Researcher: The target is an Enterococcus HTH marR-type domain-containing protein: MTEDIGMLIKQLYDAKEKRANEQLKSFDLTFSQFRILIYLHEQLEPTSMKAVEREFSLTQQTVAGLVKRLESKGFLYTKESPTDKRAKEIRLTEKGEASYQEAAGAYYQAQTSLTKGLSAAEEMELQRMLKILLNNMSSVVE

The starting nanobody, numbered sequentially, is: EVQLVESGGGVVQPGGSLRLSCVASRISFRLKSMAWYRQTPGNQRDWLATIFRTGTTFYADSVKGRFTVSRDNAKNTVYLQMNSLRPEDTALYYCRDQFRGYWGQGTLVTVSS

Modeller: All structures and binding effects here are computed, not measured.

Researcher: The first trial is S33A, in CDR1 of a nanobody with no reliable pose. Is the variant predicted to bind more strongly?

Modeller: Yes, and it becomes the parent sequence. A pose emerges, with Ala33 hydrogen-bonding to target Glu42. That bond uses the backbone, so it doesn't explain the preference for alanine.

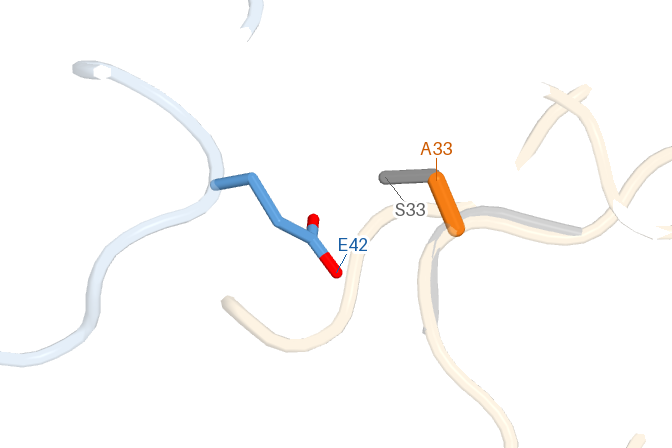
S33A near target Glu42, with the old binder overlaid on the new pose (old side chain gray, new orange, target blue). In every panel, a dashed line is a polar contact in that particular model; only those that persist from model to model count as bonds in the text.

Researcher: Next come A33S, T54L and Q98P. Ala33 bonds to target Glu42, Thr54 to target His41, and Gln98 rests against target Tyr108. Harmful or helpful?

Modeller: Very harmful, the predictions say. No credible pose remains. Ser33 returns, and leucine cannot make Thr54's side-chain hydrogen bond; either might contribute.

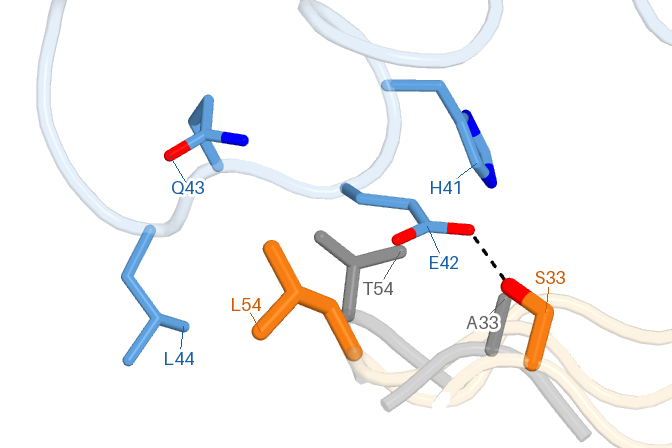
T54L and A33S near target His41, Glu42 and Leu44.

Researcher: How would binding shift with T50I, F52Y and T54R? In CDR2, Thr50 touches target Tyr108, Phe52 target Ile38, His41, Glu42 and Tyr100, and Thr54 target His41 and Leu44.

Modeller: It would likely weaken. The pose becomes uncertain, perhaps because larger side chains crowd this patch.

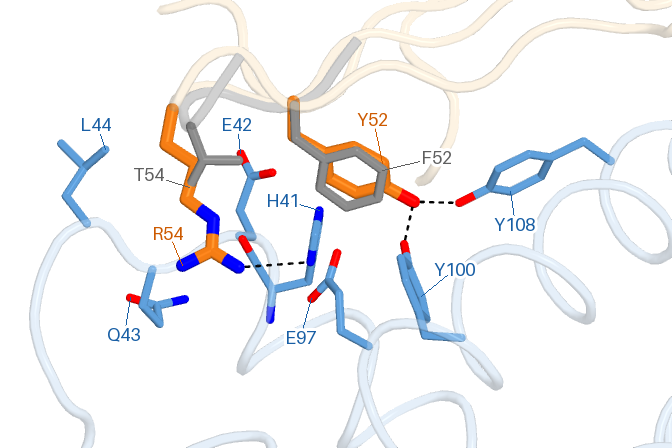
F52Y and T54R near target His41, Leu44 and Tyr100.

Researcher: Take F52Y with T56H and F99W. Besides Phe52's contacts, Thr56 hydrogen-bonds to target His41 and Phe99 lies against target Ile38. How is the favourability of binding affected?

Modeller: It falls sharply in the prediction, leaving no dependable pose. All three side chains grow, so crowding is again plausible.

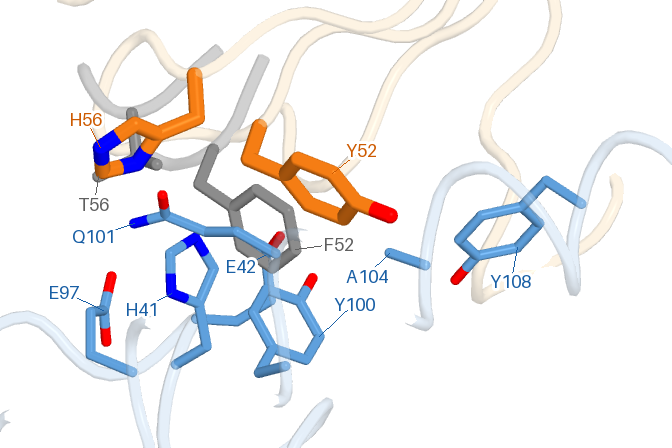
F52Y and T56H near target His41 and Tyr100.

Researcher: Good or bad for binding: A33P, T57A and Q98E? Ala33 bonds to target Glu42, Gln98 touches target Tyr108, and Thr57 has no stable partner.

Modeller: Predicted to be very bad, with no settled pose. Proline lacks a backbone NH and restricts the loop, which may disrupt the bond at 33.

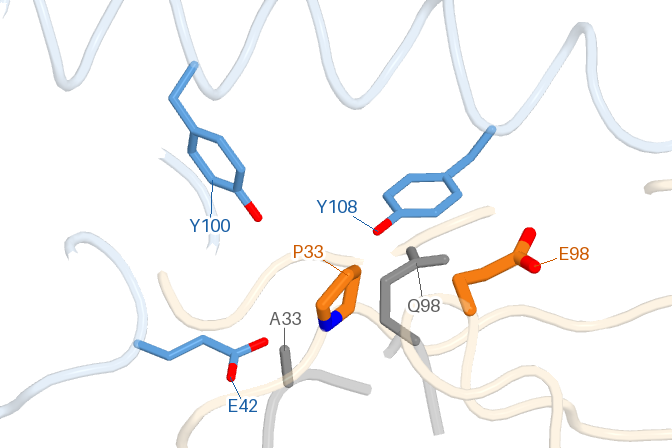
A33P and Q98E near target Glu42 and Tyr108.

Researcher: Now L31A, Q98E and F99R. Leu31 has no lasting contact, while CDR3's Gln98 and Phe99 touch target Tyr108 and Ile38. Does this beat the parent sequence?

Modeller: Yes, predicted binding is far stronger, and all three carry forward. The pose shifts: Glu98 keeps the Tyr108 contact, and Arg99 forms salt bridges with target Glu42 and Glu55. Pairing a positive charge with that acidic patch is the likeliest reason, though no substitution is isolated.

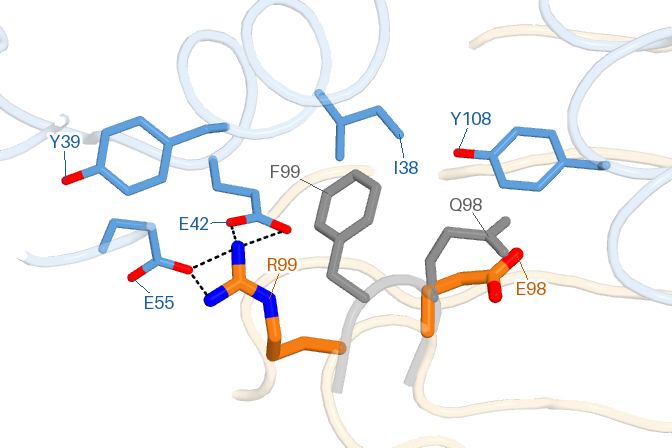
F99R and Q98E near target Glu42, Glu55 and Tyr108.

Researcher: Do T50I, T56S and Y59S hurt or help? Thr50 grazes target Tyr108, Thr56 grazes target His41 and Glu97, and Tyr59 makes a backbone hydrogen bond to target Gln101.

Modeller: They are expected to hurt badly. Ile50 packs against Tyr108, but position 59 loses its bond, and the nanobody's framework Gln44 and Trp47 lose contacts. Tyr59 may help hold that face in place.

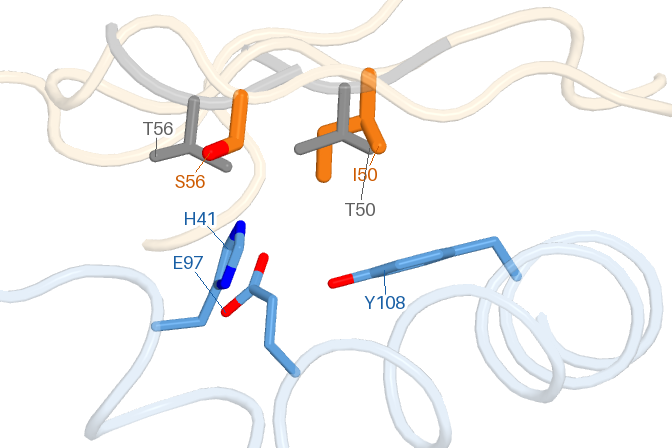
T56S and T50I near target His41, Glu97 and Tyr108.

Researcher: What would R53L, F58L and G101T do? Arg53 bonds to target Glu42's backbone, Phe58 packs against target His41, Tyr100 and Gln101, and Gly101 brushes target Gln127.

Modeller: Binding would probably weaken greatly. Leu53 touches target Leu44 but lacks the hydrogen bond, and Leu58 trades His41 and Tyr100 for target Tyr108. The extra packing apparently cannot repay these losses.

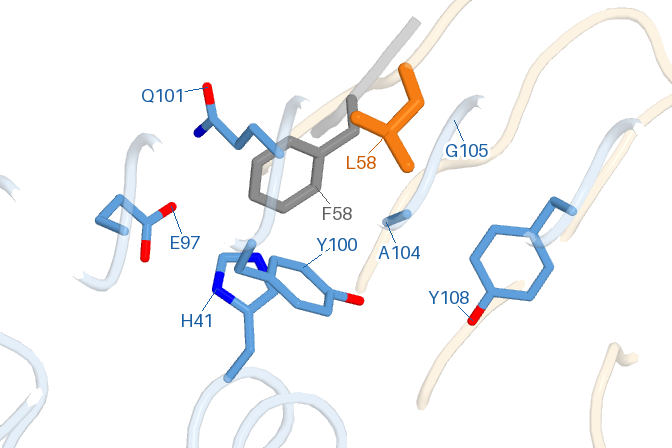
F58L near target His41, Tyr100, Gln101 and Tyr108.

Researcher: Consider F52E, T54D and R99N. Phe52 contacts target His41, Glu42 and Tyr100, Thr54 contacts target Leu44, and Arg99 holds its salt bridges. Does binding become more favourable or less?

Modeller: Much less, as modelled. In a shifted pose, Glu52 hydrogen-bonds to target His41, Tyr100 and Tyr108, but Asn99 loses the bridges. Adding acids while removing arginine probably suits this acidic surface poorly.

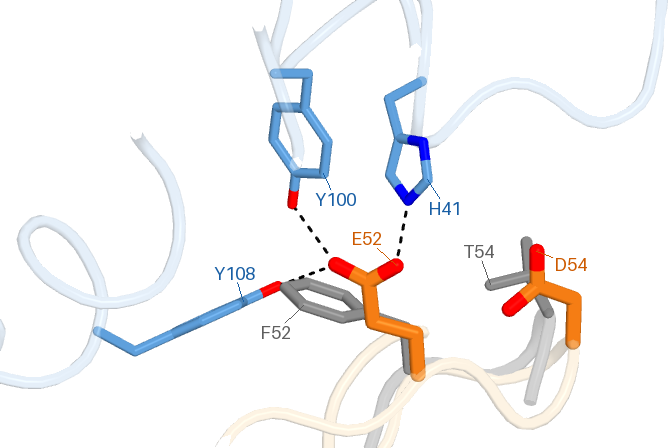
F52E and T54D near target His41, Tyr100 and Tyr108, with the old binder overlaid on the new pose.

Researcher: Is A33T alone good or bad? Ala33 now only skims target Glu42.

Modeller: Very bad, by prediction. Thr33 packs against target Tyr108, the pose moves, and the nanobody's Gln44 loses its bonds to target Gln109 and Thr112. The branched side chain may fit poorly among its present neighbours.

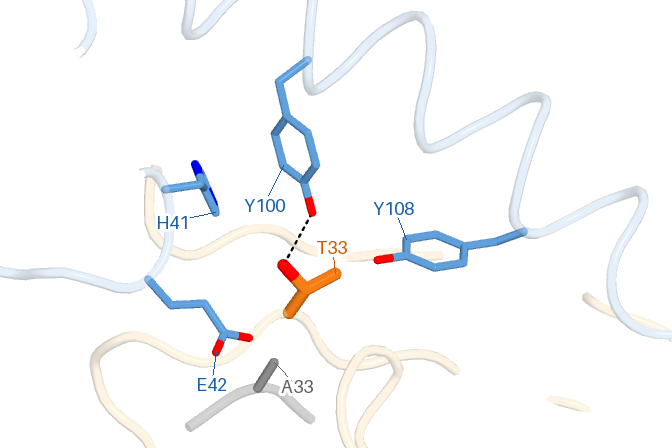
A33T near target Glu42, Tyr100 and Tyr108.

Researcher: Then A33T with R53G and F58Q. Ala33 skims target Glu42, Arg53 touches target Glu42 and Leu44, and Phe58 meets target His41, Tyr100 and Gln101. A stronger binder?

Modeller: Yes, it is predicted to be stronger, and becomes the parent sequence. The pose shifts, and Thr33 hydrogen-bonds to target Tyr100, Gly53's backbone to target His41, and Gln58 to target Gln101's backbone. Since A33T alone loses, trimming 53, changing 58, or both may allow a pose that uses its hydroxyl.

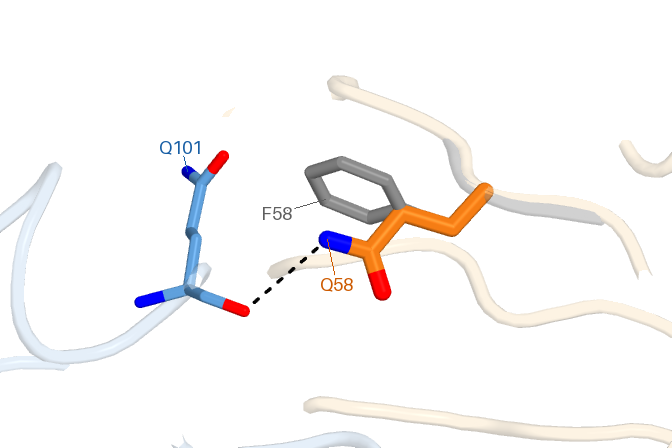
F58Q near target Gln101, with the old binder overlaid on the new pose.

Researcher: Harmful or helpful: K32Y, G53I and R100L? Lys32 brushes target Glu42, Gly53 bonds to target His41, and Arg100 forms a salt bridge with Glu42.

Modeller: Very harmful in the model. Ile53 packs against His41 and Glu42, and Leu100 makes a backbone bond to target Gln127, but the bridge and the hydrogen bonds from 33 and 53 disappear. Lost charge and added bulk could both matter.

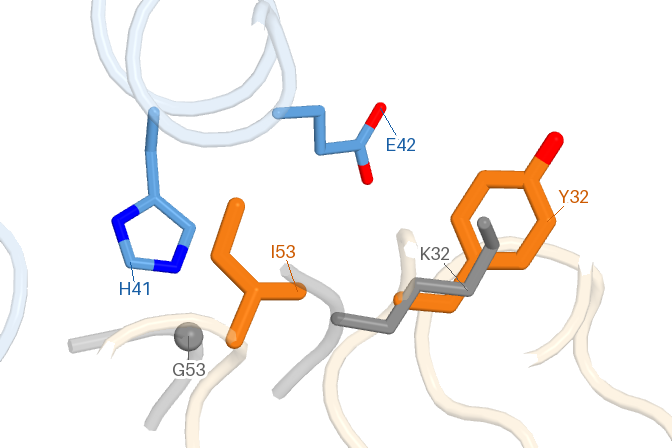
G53I and K32Y near target His41 and Glu42.

Researcher: How would binding respond to G101D? Gly101, in CDR3, only grazes target Gln127.

Modeller: It would likely weaken. Asp101 gains nothing, while neighbouring Tyr102 loses target Gln127 and Trp103 loses its bond to target Glu123. Glycine may permit a backbone shape that positions both.

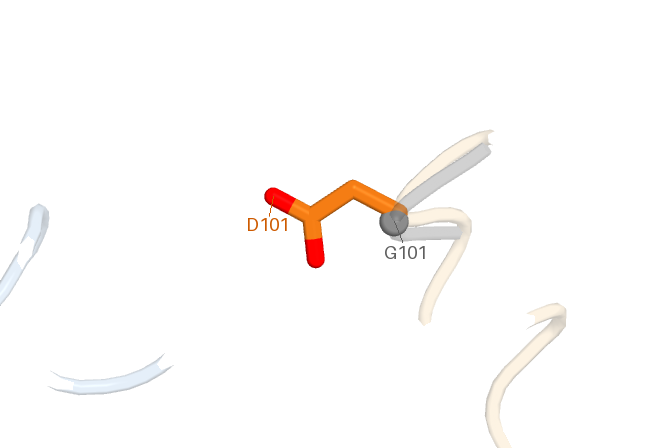
G101D, with no target residue close enough to draw.

Researcher: How do R30F, K32R and E98Y affect favourability? Arg30 lies against target Leu44, Lys32 brushes target Glu42, and Glu98 touches target Tyr108.

Modeller: Computed favourability drops steeply, and no trustworthy pose survives. The new aromatic rings may not fit, but no contacts are available to show it.

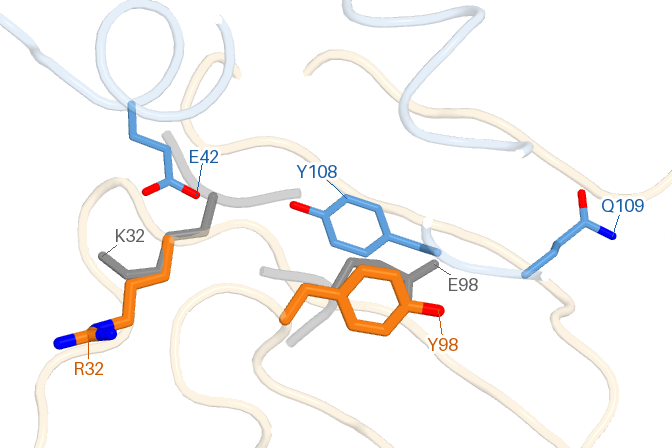
E98Y and K32R near target Glu42 and Tyr108.

Researcher: Good or bad: A31G, T33V and G53R? Ala31 packs against target Glu42 and Leu44, Thr33 bonds to target Tyr100, and Gly53 to target His41.

Modeller: Bad for predicted binding, although Arg53 adds contacts with target His41, Glu42 and Leu44. Valine resembles threonine in shape but lacks the hydroxyl, and glycine loses alanine's methyl. Both contacts fade, probably outweighing the gain.

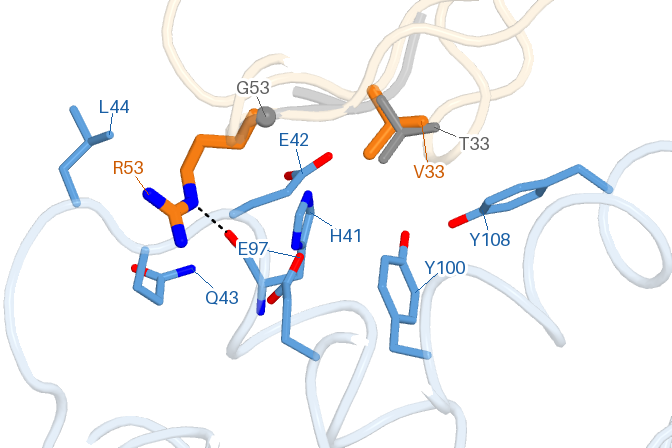
G53R and T33V near target His41, Glu42, Leu44 and Tyr100.

Researcher: Would R96Y, R100F and Y102I bind more strongly? Arg96 skims target Tyr108 and Thr112, Arg100 pairs with target Glu42, and Tyr102 rests on target Gln127.

Modeller: No, far more weakly by prediction, with no convincing pose. Stripping positive charge from CDR3 is a plausible cause.

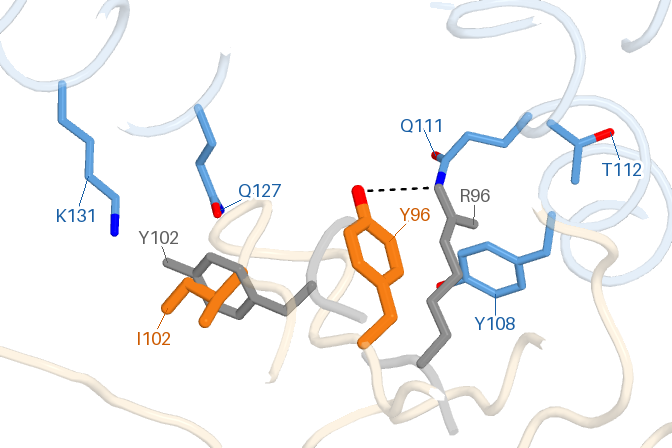
Y102I and R96Y near target Tyr108, Thr112 and Gln127.

Researcher: Do T33P, T57A and Q58R help or harm? Thr33 and Gln58 bond to target Tyr100 and Gln101, and Thr57 has no regular partner.

Modeller: The prediction shows severe harm. Both bonds vanish. Lys32 gains a salt bridge to target Glu42, but Arg100 loses its own and Arg99 loses target Glu55, suggesting that the disturbance reaches CDR3.

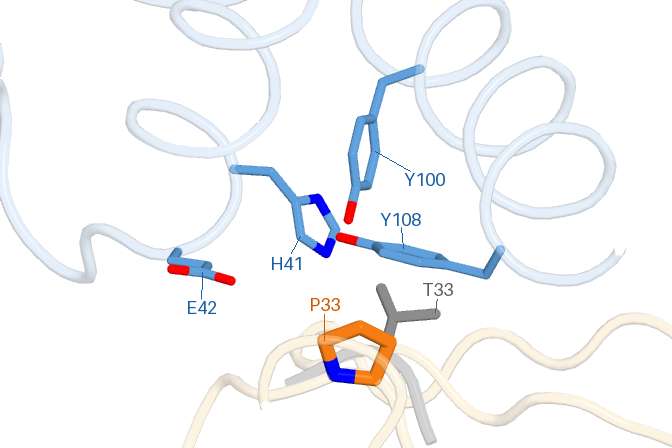
T33P near target Glu42, Tyr100 and Tyr108.

Researcher: How would binding shift with R100K, G101S and Y102E? Arg100 pairs with target Glu42, Gly101 grazes target Gln127, and Tyr102 packs against it.

Modeller: It would probably weaken greatly. Lys100 holds no steady contact, and Glu102 only brushes target Gln127 and Lys131. Although Lys32 picks up Glu42, arginine's reach, glycine's flexibility or tyrosine's ring is apparently missed.

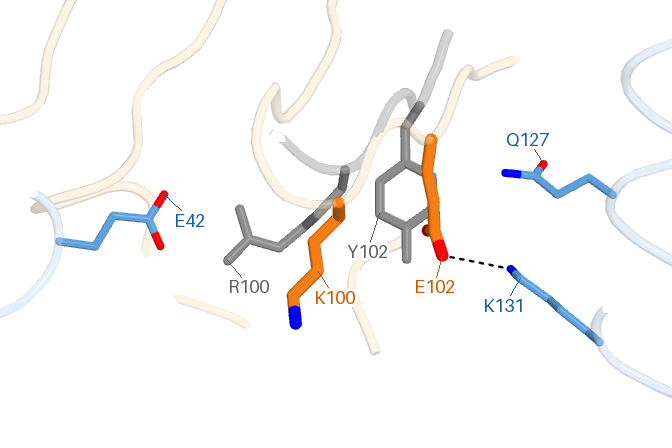
Y102E and R100K near target Glu42, Gln127 and Lys131.

Researcher: Which design is best overall?

Modeller: The one carrying L31A, S33T, R53G, F58Q, Q98E and F99R, with a confident interface and far better predicted binding than the start: EVQLVESGGGVVQPGGSLRLSCVASRISFRAKTMAWYRQTPGNQRDWLATIFGTGTTQYADSVKGRFTVSRDNAKNTVYLQMNSLRPEDTALYYCRDERRGYWGQGTLVTVSS

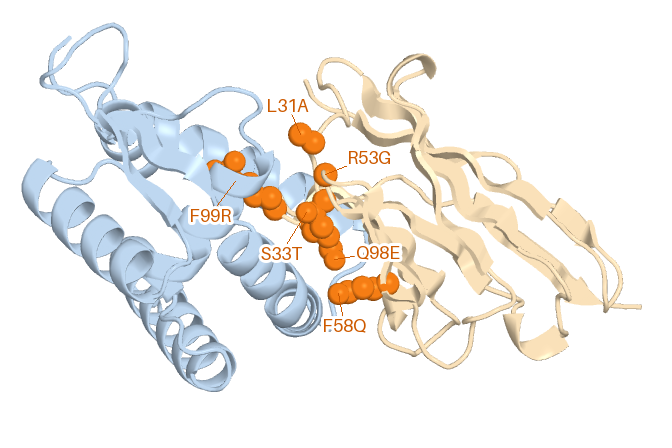
The final complex, target pale blue and binder pale orange, with side chains changed from the start as orange spheres.

Researcher: What does this target want from a binder?

Modeller: The predictions favor arginines at binder positions 99 and 100, both facing target Glu42, with Arg99 also reaching Glu55. They favor small residues at 31 and 53, beside target Leu44 and His41, and hydrogen-bonding Thr33, Thr54 and Gln58 toward target Tyr100 and Gln101, where Phe52 also packs. Gly101 appears to position Tyr102 against target Gln127 and Trp103 at target Glu123, which also pairs with framework Arg45.

The predictions disfavor losing CDR3's arginines, aspartate at 101, proline at 33 and extra bulk around 52 to 56. Most of these preferences come from grouped substitutions and remain tentative, and Thr33 is favored only alongside the changes at 53 and 58.